# Nanobody mutants against a ribosomal subunit interface protein

The target is a ribosomal subunit interface protein from unclassified Candidatus Peregrinibacteria.

Target sequence: MEIQFFHKNLSEAEGAFFDEYVNQKTDSITSLLTKFASDAVLLTISAEKFEKHDAFEVEFLLKLPAKTLLSKEASHSINKAVDLSRDRLLSQVKKYMAHLRKDRSHKSLRKTEIEAPVEITQ

Starting nanobody (both chains numbered sequentially): EVQLVESGGGLVQTGDSLRLSCAASGSISSAYYMAWFRQAPGKQRELVARVFKNGNINYADFAKVRFTISRDTAKQTVYLQMSSLRPEDTAVYYCAVLTNSGFYWGQGTQVTVSS

The two are predicted to dock like this:
Amino acid sequence: MEIQFFHKNLSEAEGAFFDEYVNQKTDSITSLLTKFASDAVLLTISAEKFEKHDAFEVEFLLKLPAKTLLSKEASHSINKAVDLSRDRLLSQVKKYMAHLRKDRSHKSLRKTEIEAPVEITQ
Amino acid sequence: EVQLVESGGGLVQTGDSLRLSCAASGSISSAYYMAWFRQAPGKQRELVARVFKNGNINYADFAKVRFTISRDTAKQTVYLQMSSLRPEDTAVYYCAVLTNSGFYWGQGTQVTVSS
């Protein structure tokens, strides 16, 4: 699966550990997406440090052919923010895949829905 | 200890393709990822692409369309296929492996793209 990472106000060390921790946490998401071609799925993960509160906000953005799913969570621990955001995304993926199973009457998955603009510069 | 040996650099013309290879000696079974970085004259070293242990791949924006990273886990080797090369791709390309001890770096291979 292709993934993209964005950081805001993270040190180089914080960014490196964030990316690896997130990568370890994506397998549960990937396992639910085996129906999709690998080039039809993009996962974008963003982390922002808020110095005022000594807190981190983590966003998962999952772009599928016919749907975009988003989760965002904050914590004083970056790993906790990742875990919470991943869990919220995972719940949405399960719901969506359940809807696709119910909606199957030999129709193909829709590919014409919505772009997800996710580019931020670091 | 891990040692990395890059190969496949050289002088090419605009529009050409080039494939870089990087072989690791020593075990990298516990490594987090293998990556390609590049450093152009007068610029900071920048990520080009990486492949994580679980097979996830991350590209820099400039590399998404024209470059492909791949891996042979049995050979402990990572490749960078570069296509439609441009003069701005001229750099020293470094192979890297991230572990809990930090990065191991290769010596680098020069890629020069003439107009």

All structures, and all gains, losses and ties in binding, are computed rather than measured.

## 1. Asn58Gln/Asn100Arg

In the binder's CDR2, Asn58 hydrogen-bonds to the backbone of target Ile3 and rests on Phe5; Asn100 in CDR3 has no stable contact. The mutant is predicted to bind far more loosely than the starting design. No reliable pose emerges, possibly because the longer glutamine misplaces the amide.

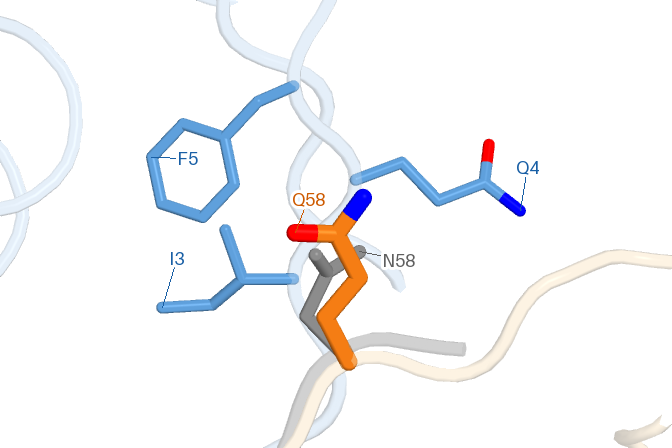
Asn58Gln beside target Ile3, Gln4 and Phe5, with the old side chain gray, the new one orange and target residues blue. Throughout, dashed lines are the polar contacts of just the one model drawn; the description keeps to bonds found in a majority of the models.

## 2. Phe52Ser/Asn56Phe

In CDR2, Phe52 lies against target Phe5 and Asn23, while Asn56 touches Ile3 and hydrogen-bonds to Asn23 and Thr26. Modelling indicates severely impaired binding. The complex is uncertain; losing both an aromatic surface and a hydrogen-bonding amide may explain this.

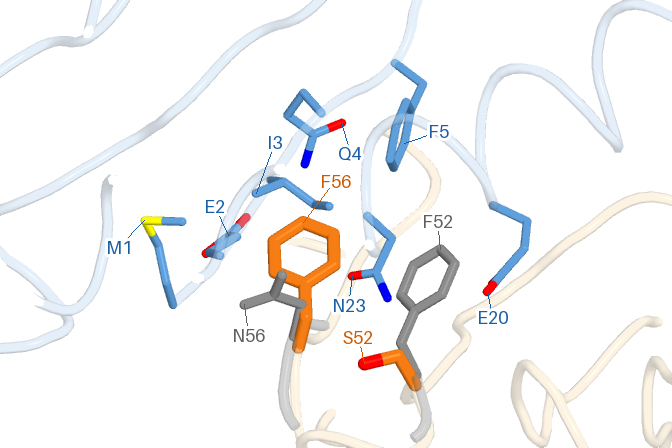
Asn56Phe/Phe52Ser overlaid on the earlier pose, near target Ile3, Phe5 and Asn23.

## 3. Ile57Thr/Asn58Tyr

Ile57 in CDR2 forms main-chain hydrogen bonds with target Met1 and Ile3, next to the bond from binder Asn58 to Ile3. Predicted binding deteriorates sharply, leaving no dependable pose. Threonine retains the same main-chain groups, so a bulky tyrosine at the target's strand is the likelier cause.

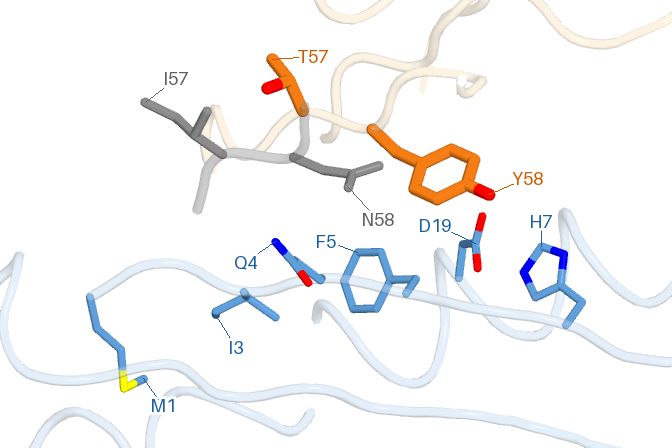
Asn58Tyr/Ile57Thr with target Met1, Ile3 and Phe5.

## 4. Lys53Arg/Asn100Arg

Neither Lys53 in CDR2 nor Asn100 in CDR3 touches the target consistently. Against the starting design, this mutant likely wins on binding, and both mutations are carried forward.

Arg100 grazes target Phe17 and Arg53 makes no lasting contact, which explains little, although added positive charge may suit the acidic target helix. Tolerance of Arg100 here points to Asn58Gln as the problem in mutant 1.

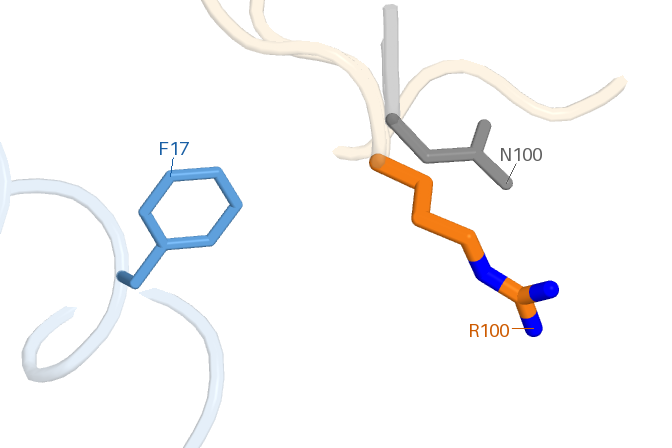
Asn100Arg beside target Phe17.

## 5. Arg50Glu/Phe52Val

Arg50 in CDR2 forms a salt bridge with target Asp19 and leans on Phe5; binder Phe52 now covers target Phe5, Glu20 and Asn23. Incorporating these mutations is expected to reduce affinity greatly. The model cannot place the binder with confidence. Glutamate probably repels Asp19, and valine offers much less packing surface.

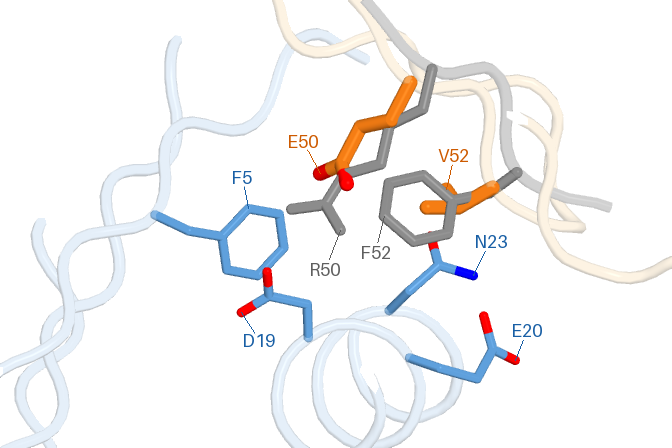
Phe52Val/Arg50Glu overlaid on the earlier pose, with target Phe5, Asp19, Glu20 and Asn23.

## 6. Tyr32Gly/Tyr33Met

In CDR1, Tyr32 rests on target Phe17 and Glu20, whereas Tyr33 only brushes Ala16 and Glu20. The mutant is predicted to bind more tightly and becomes the best design so far.

The pose shifts. Gly32 scarcely reaches target Glu20, but Met33 packs against Ala16 and hydrogen-bonds to Glu20 through its own backbone. Binder Arg53 gains a similar bond to Glu20, and Phe52 gains contact with target Asp19. Binder Asn56 settles against target Asn23 while releasing Ile3 and Thr26, and binder Asn54 loses its bond to target Asp27. Removing two bulky rings may let the helix seat better, though neither mutation can be credited alone.

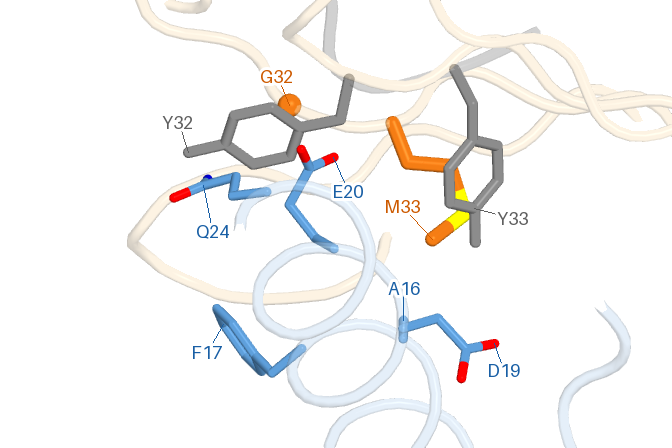
Tyr33Met/Tyr32Gly with target Ala16, Phe17 and Glu20.

## 7. Arg50Lys/Phe52Tyr

Binder Arg50 pairs with target Asp19, and Phe52 spans target Phe5, Asp19, Glu20 and Asn23. The model reports heavily impaired binding, with no trustworthy pose. Both mutations are conservative, suggesting that charge and aromaticity alone are insufficient: lysine lacks arginine's forked tip, and tyrosine's hydroxyl may not fit.

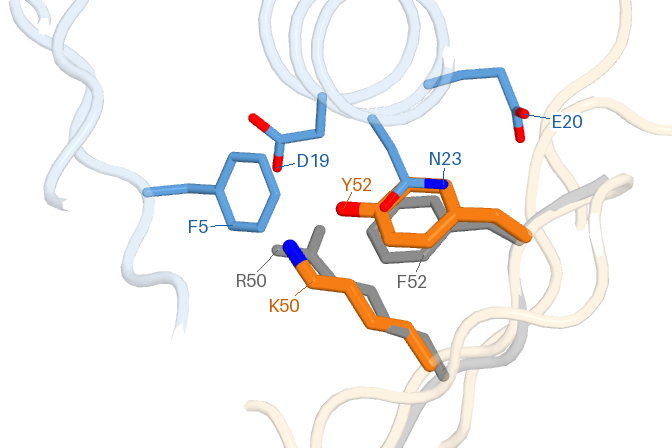
Phe52Tyr/Arg50Lys overlaid on the earlier pose, with target Phe5, Asp19, Glu20 and Asn23.

## 8. Asn56Gly/Arg100Lys

Binder Asn56 both touches and hydrogen-bonds to target Asn23, and Arg100 skims target Phe17. Computed binding deteriorates. Lys100 keeps the light contact but Gly56 makes no stable one, so the missing amide is the more plausible cause.

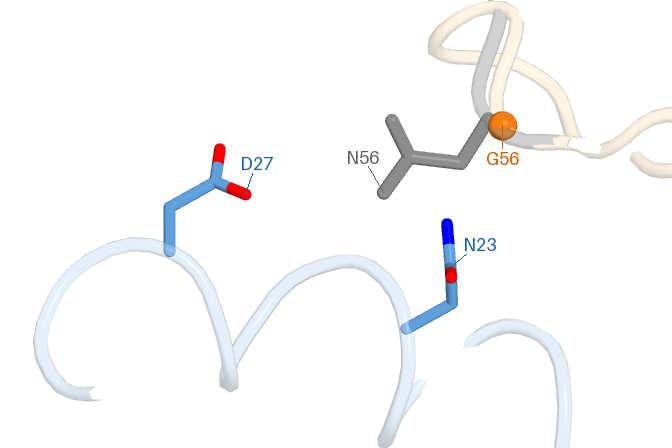
Asn56Gly near target Asn23 and Asp27.

## 9. Arg50Trp/Phe52Ile

Binder Arg50 and Phe52 both contact target Phe5 and Asp19. Against the best design so far, this mutant likely loses on binding by a wide margin. Its pose is unresolved. Tryptophan cannot form the salt bridge, and branched isoleucine probably imitates a flat ring poorly.

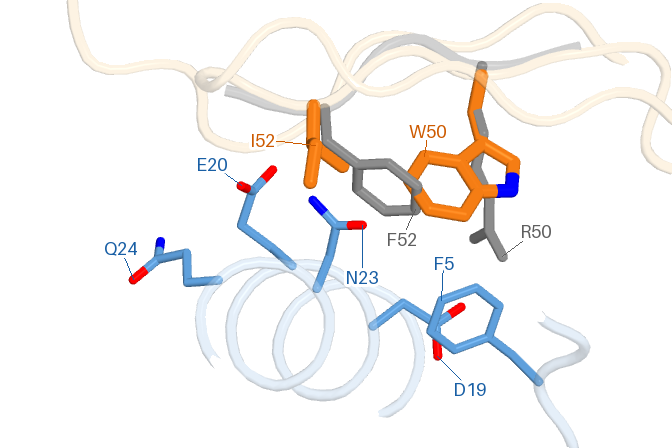
Phe52Ile/Arg50Trp overlaid on the earlier pose, with target Phe5, Asp19, Glu20 and Asn23.

## 10. Arg53Val/Phe103Tyr

The backbone of binder Arg53 bonds to target Glu20, and Phe103 in CDR3 covers target Ala13 and Ala16. These mutations are expected to reduce affinity.

Val53 keeps the bond and adds packing against Glu20, while Tyr103 trades Ala13 for target Glu12. The loss may reflect less positive charge near the acidic helix, or poorer coverage of the alanines.

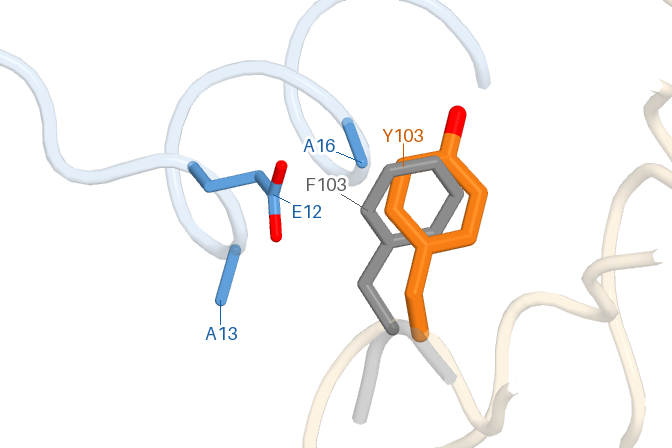
Phe103Tyr with target Glu12, Ala13 and Ala16.

## 11. Arg50Asn/Asn54Val

Binder Arg50 bridges to target Asp19, and Asn54 in CDR2 hydrogen-bonds to target Asn23. The mutant is predicted to bind much more loosely and has no settled pose. A short, neutral asparagine and a nonpolar valine presumably forfeit both polar links.

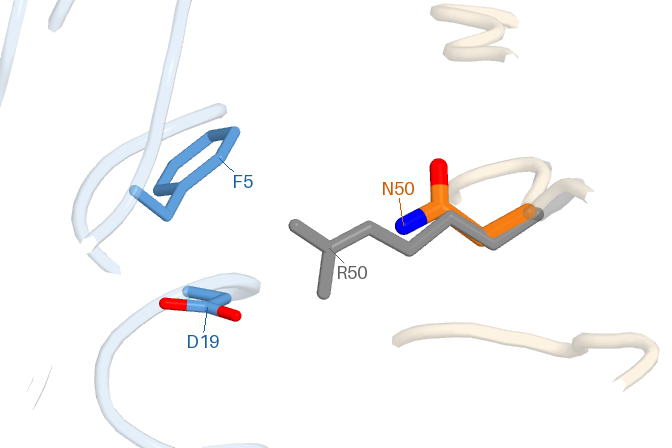
Arg50Asn overlaid on the earlier pose, with target Phe5 and Asp19.

## 12. Phe52Ile/Asn54Glu

Binder Phe52 and Asn54 meet target Asn23 through packing and a hydrogen bond, respectively. Modelled binding is strongly impaired, and the placement is unreliable. Besides the lost ring, a new negative charge near target Glu20 and Asp27 could be responsible.

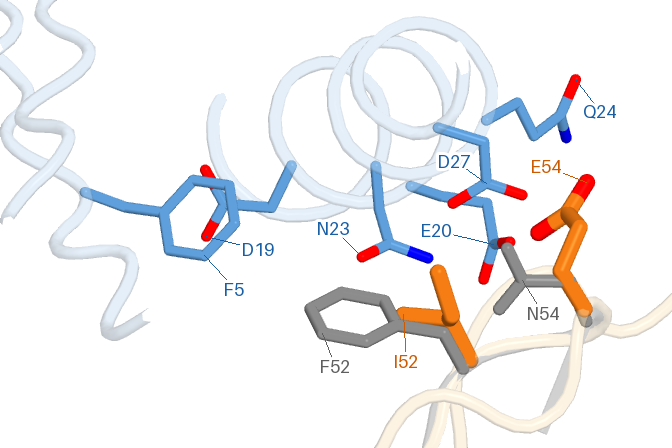
Phe52Ile/Asn54Glu overlaid on the earlier pose, with target Phe5, Glu20, Asn23 and Asp27.

## 13. Leu98Gly/Arg100Lys

Leu98 in CDR3 nestles against target Ala16, Phe17 and Glu20, with binder Arg100 just reaching Phe17. Predicted binding deteriorates steeply, and no convincing complex forms. Mutant 8 kept its pose with Lys100, so removal of the leucine's hydrophobic bulk probably matters more.

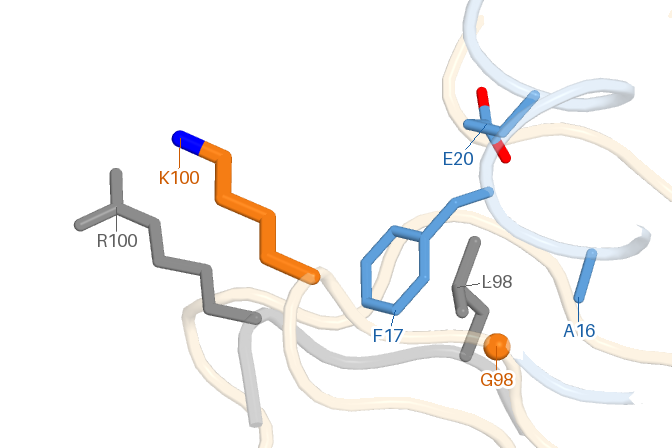
Leu98Gly/Arg100Lys overlaid on the earlier pose, with target Ala16, Phe17 and Glu20.

## 14. Arg100Leu/Phe103Leu

Binder Arg100 grazes target Phe17, and Phe103 sits on target Ala13 and Ala16. This mutant likely wins on binding and replaces the best design so far.

Leu100 still touches Phe17 only lightly, while Leu103 keeps both alanines and adds target Glu12. Leucine may follow this part of the helix better than a rigid ring, although the two mutations are not separated. Positive charge at position 100 appears dispensable.

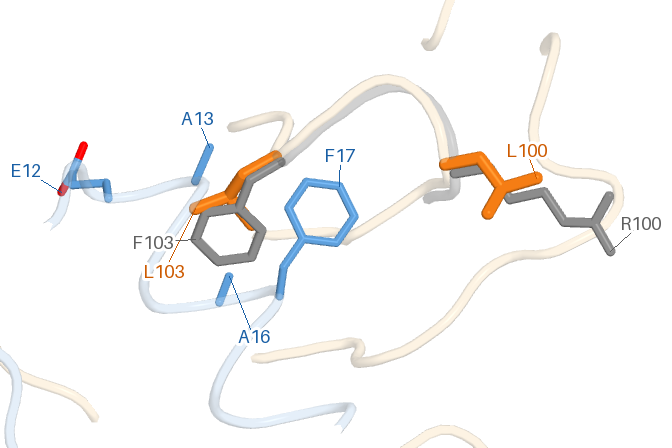
Phe103Leu/Arg100Leu with target Glu12, Ala13, Ala16 and Phe17.

## 15. Phe52Met/Leu103Tyr

Binder Phe52 lies between target Phe5 and the helix, and Leu103 contacts target Glu12, Ala13 and Ala16. Incorporating the pair is expected to reduce affinity drastically, and the pose is indeterminate. Tyr103 accompanied a milder loss in mutant 10, suggesting that flexible methionine substitutes poorly for the ring.

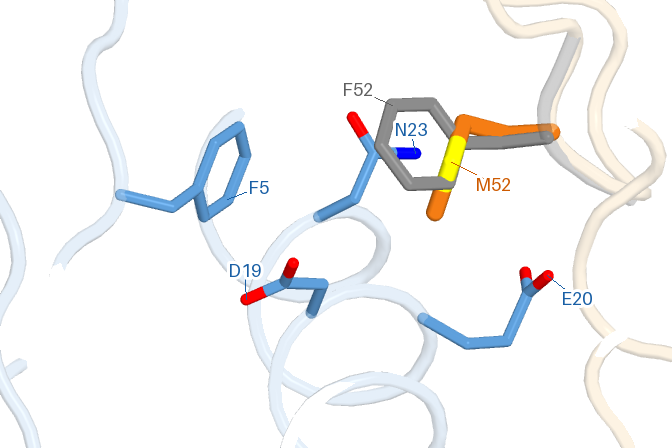
Phe52Met overlaid on the earlier pose, with target Phe5, Asp19, Glu20 and Asn23.

## 16. Phe52Leu/Leu100Arg

Binder Phe52 touches target Phe5, Asp19, Glu20 and Asn23, whereas Leu100 only brushes target Phe17. The mutant is predicted to bind far more loosely, without a credible pose. Earlier designs accommodate Arg100, which implicates Leu52: hydrophobicity without the phenyl shape seems inadequate.

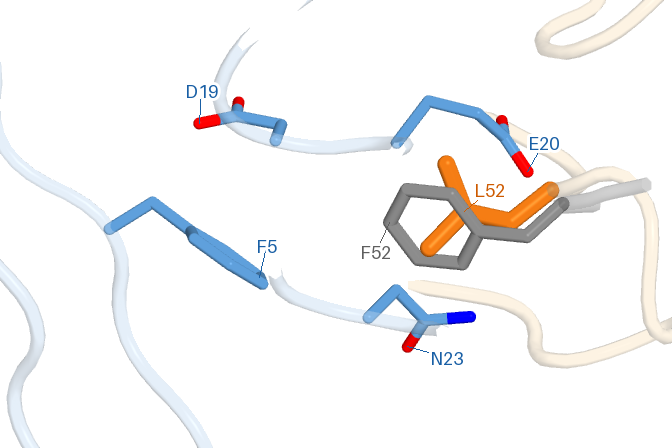
Phe52Leu with target Phe5, Asp19, Glu20 and Asn23.

## 17. Arg50Trp/Arg53Asn

Binder Arg50 forms its salt bridge with target Asp19, and the Arg53 backbone bonds to target Glu20. The model indicates greatly impaired binding and yields no firm pose. Valine at position 53 preserved that bond, so losing the salt bridge is the likelier cause.

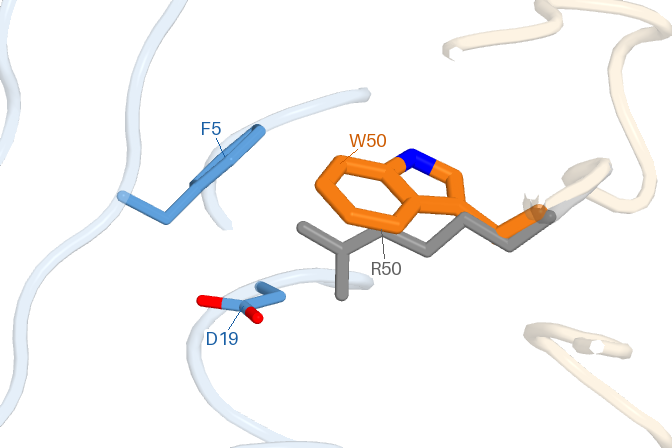
Arg50Trp overlaid on the earlier pose, with target Phe5 and Asp19.

## Final design and target preferences

Mutant 14 is the best overall, carrying Tyr32Gly/Tyr33Met/Lys53Arg/Asn100Leu/Phe103Leu. It is predicted to bind far better than the starting design, through a confidently modelled interface.

Final sequence: EVQLVESGGGLVQTGDSLRLSCAASGSISSAGMMAWFRQAPGKQRELVARVFRNGNINYADFAKVRFTISRDTAKQTVYLQMSSLRPEDTAVYYCAVLTLSGLYWGQGTQVTVSS

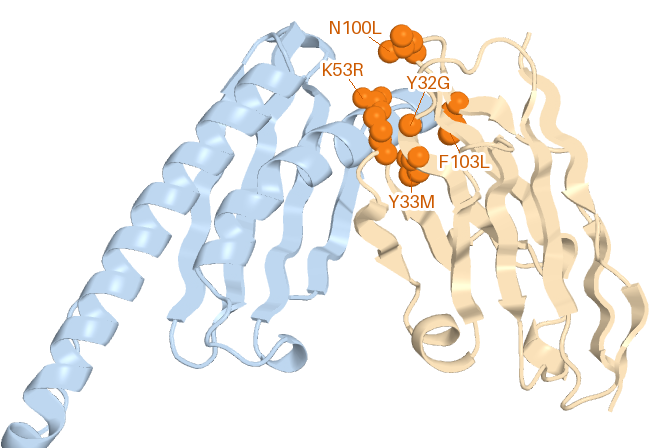
The final complex, with the target pale blue, the binder pale orange and side chains that differ from the start as orange spheres.

The predictions favor a CDR2 with Arg50 paired to target Asp19 and Phe52 packed among target Phe5, Asp19, Glu20 and Asn23. Every mutant altering either position loses its pose, although each also carries a second mutation. Asparagine is preferred at binder positions 54 and 56, bonding to target Asn23, and at 58, against target Phe5.

Along the helix, the models favor aliphatic side chains at binder positions 33, 98 and 103, all converging on target Ala16, together with glycine at 32. Position 100 accepts arginine or leucine. The backbones of binder Met33 and Arg53 bond to target Glu20, and framework Arg45 and Lys64 form salt bridges with target Glu12 and Glu2, respectively. Binder Asp61 also lies near Glu2, a like-charge pairing left untested.

The predictions argue against even conservative replacement of binder Arg50 and Phe52, larger side chains at 58, glycine at 56 or 98, and new acidic residues facing the target's acidic helix.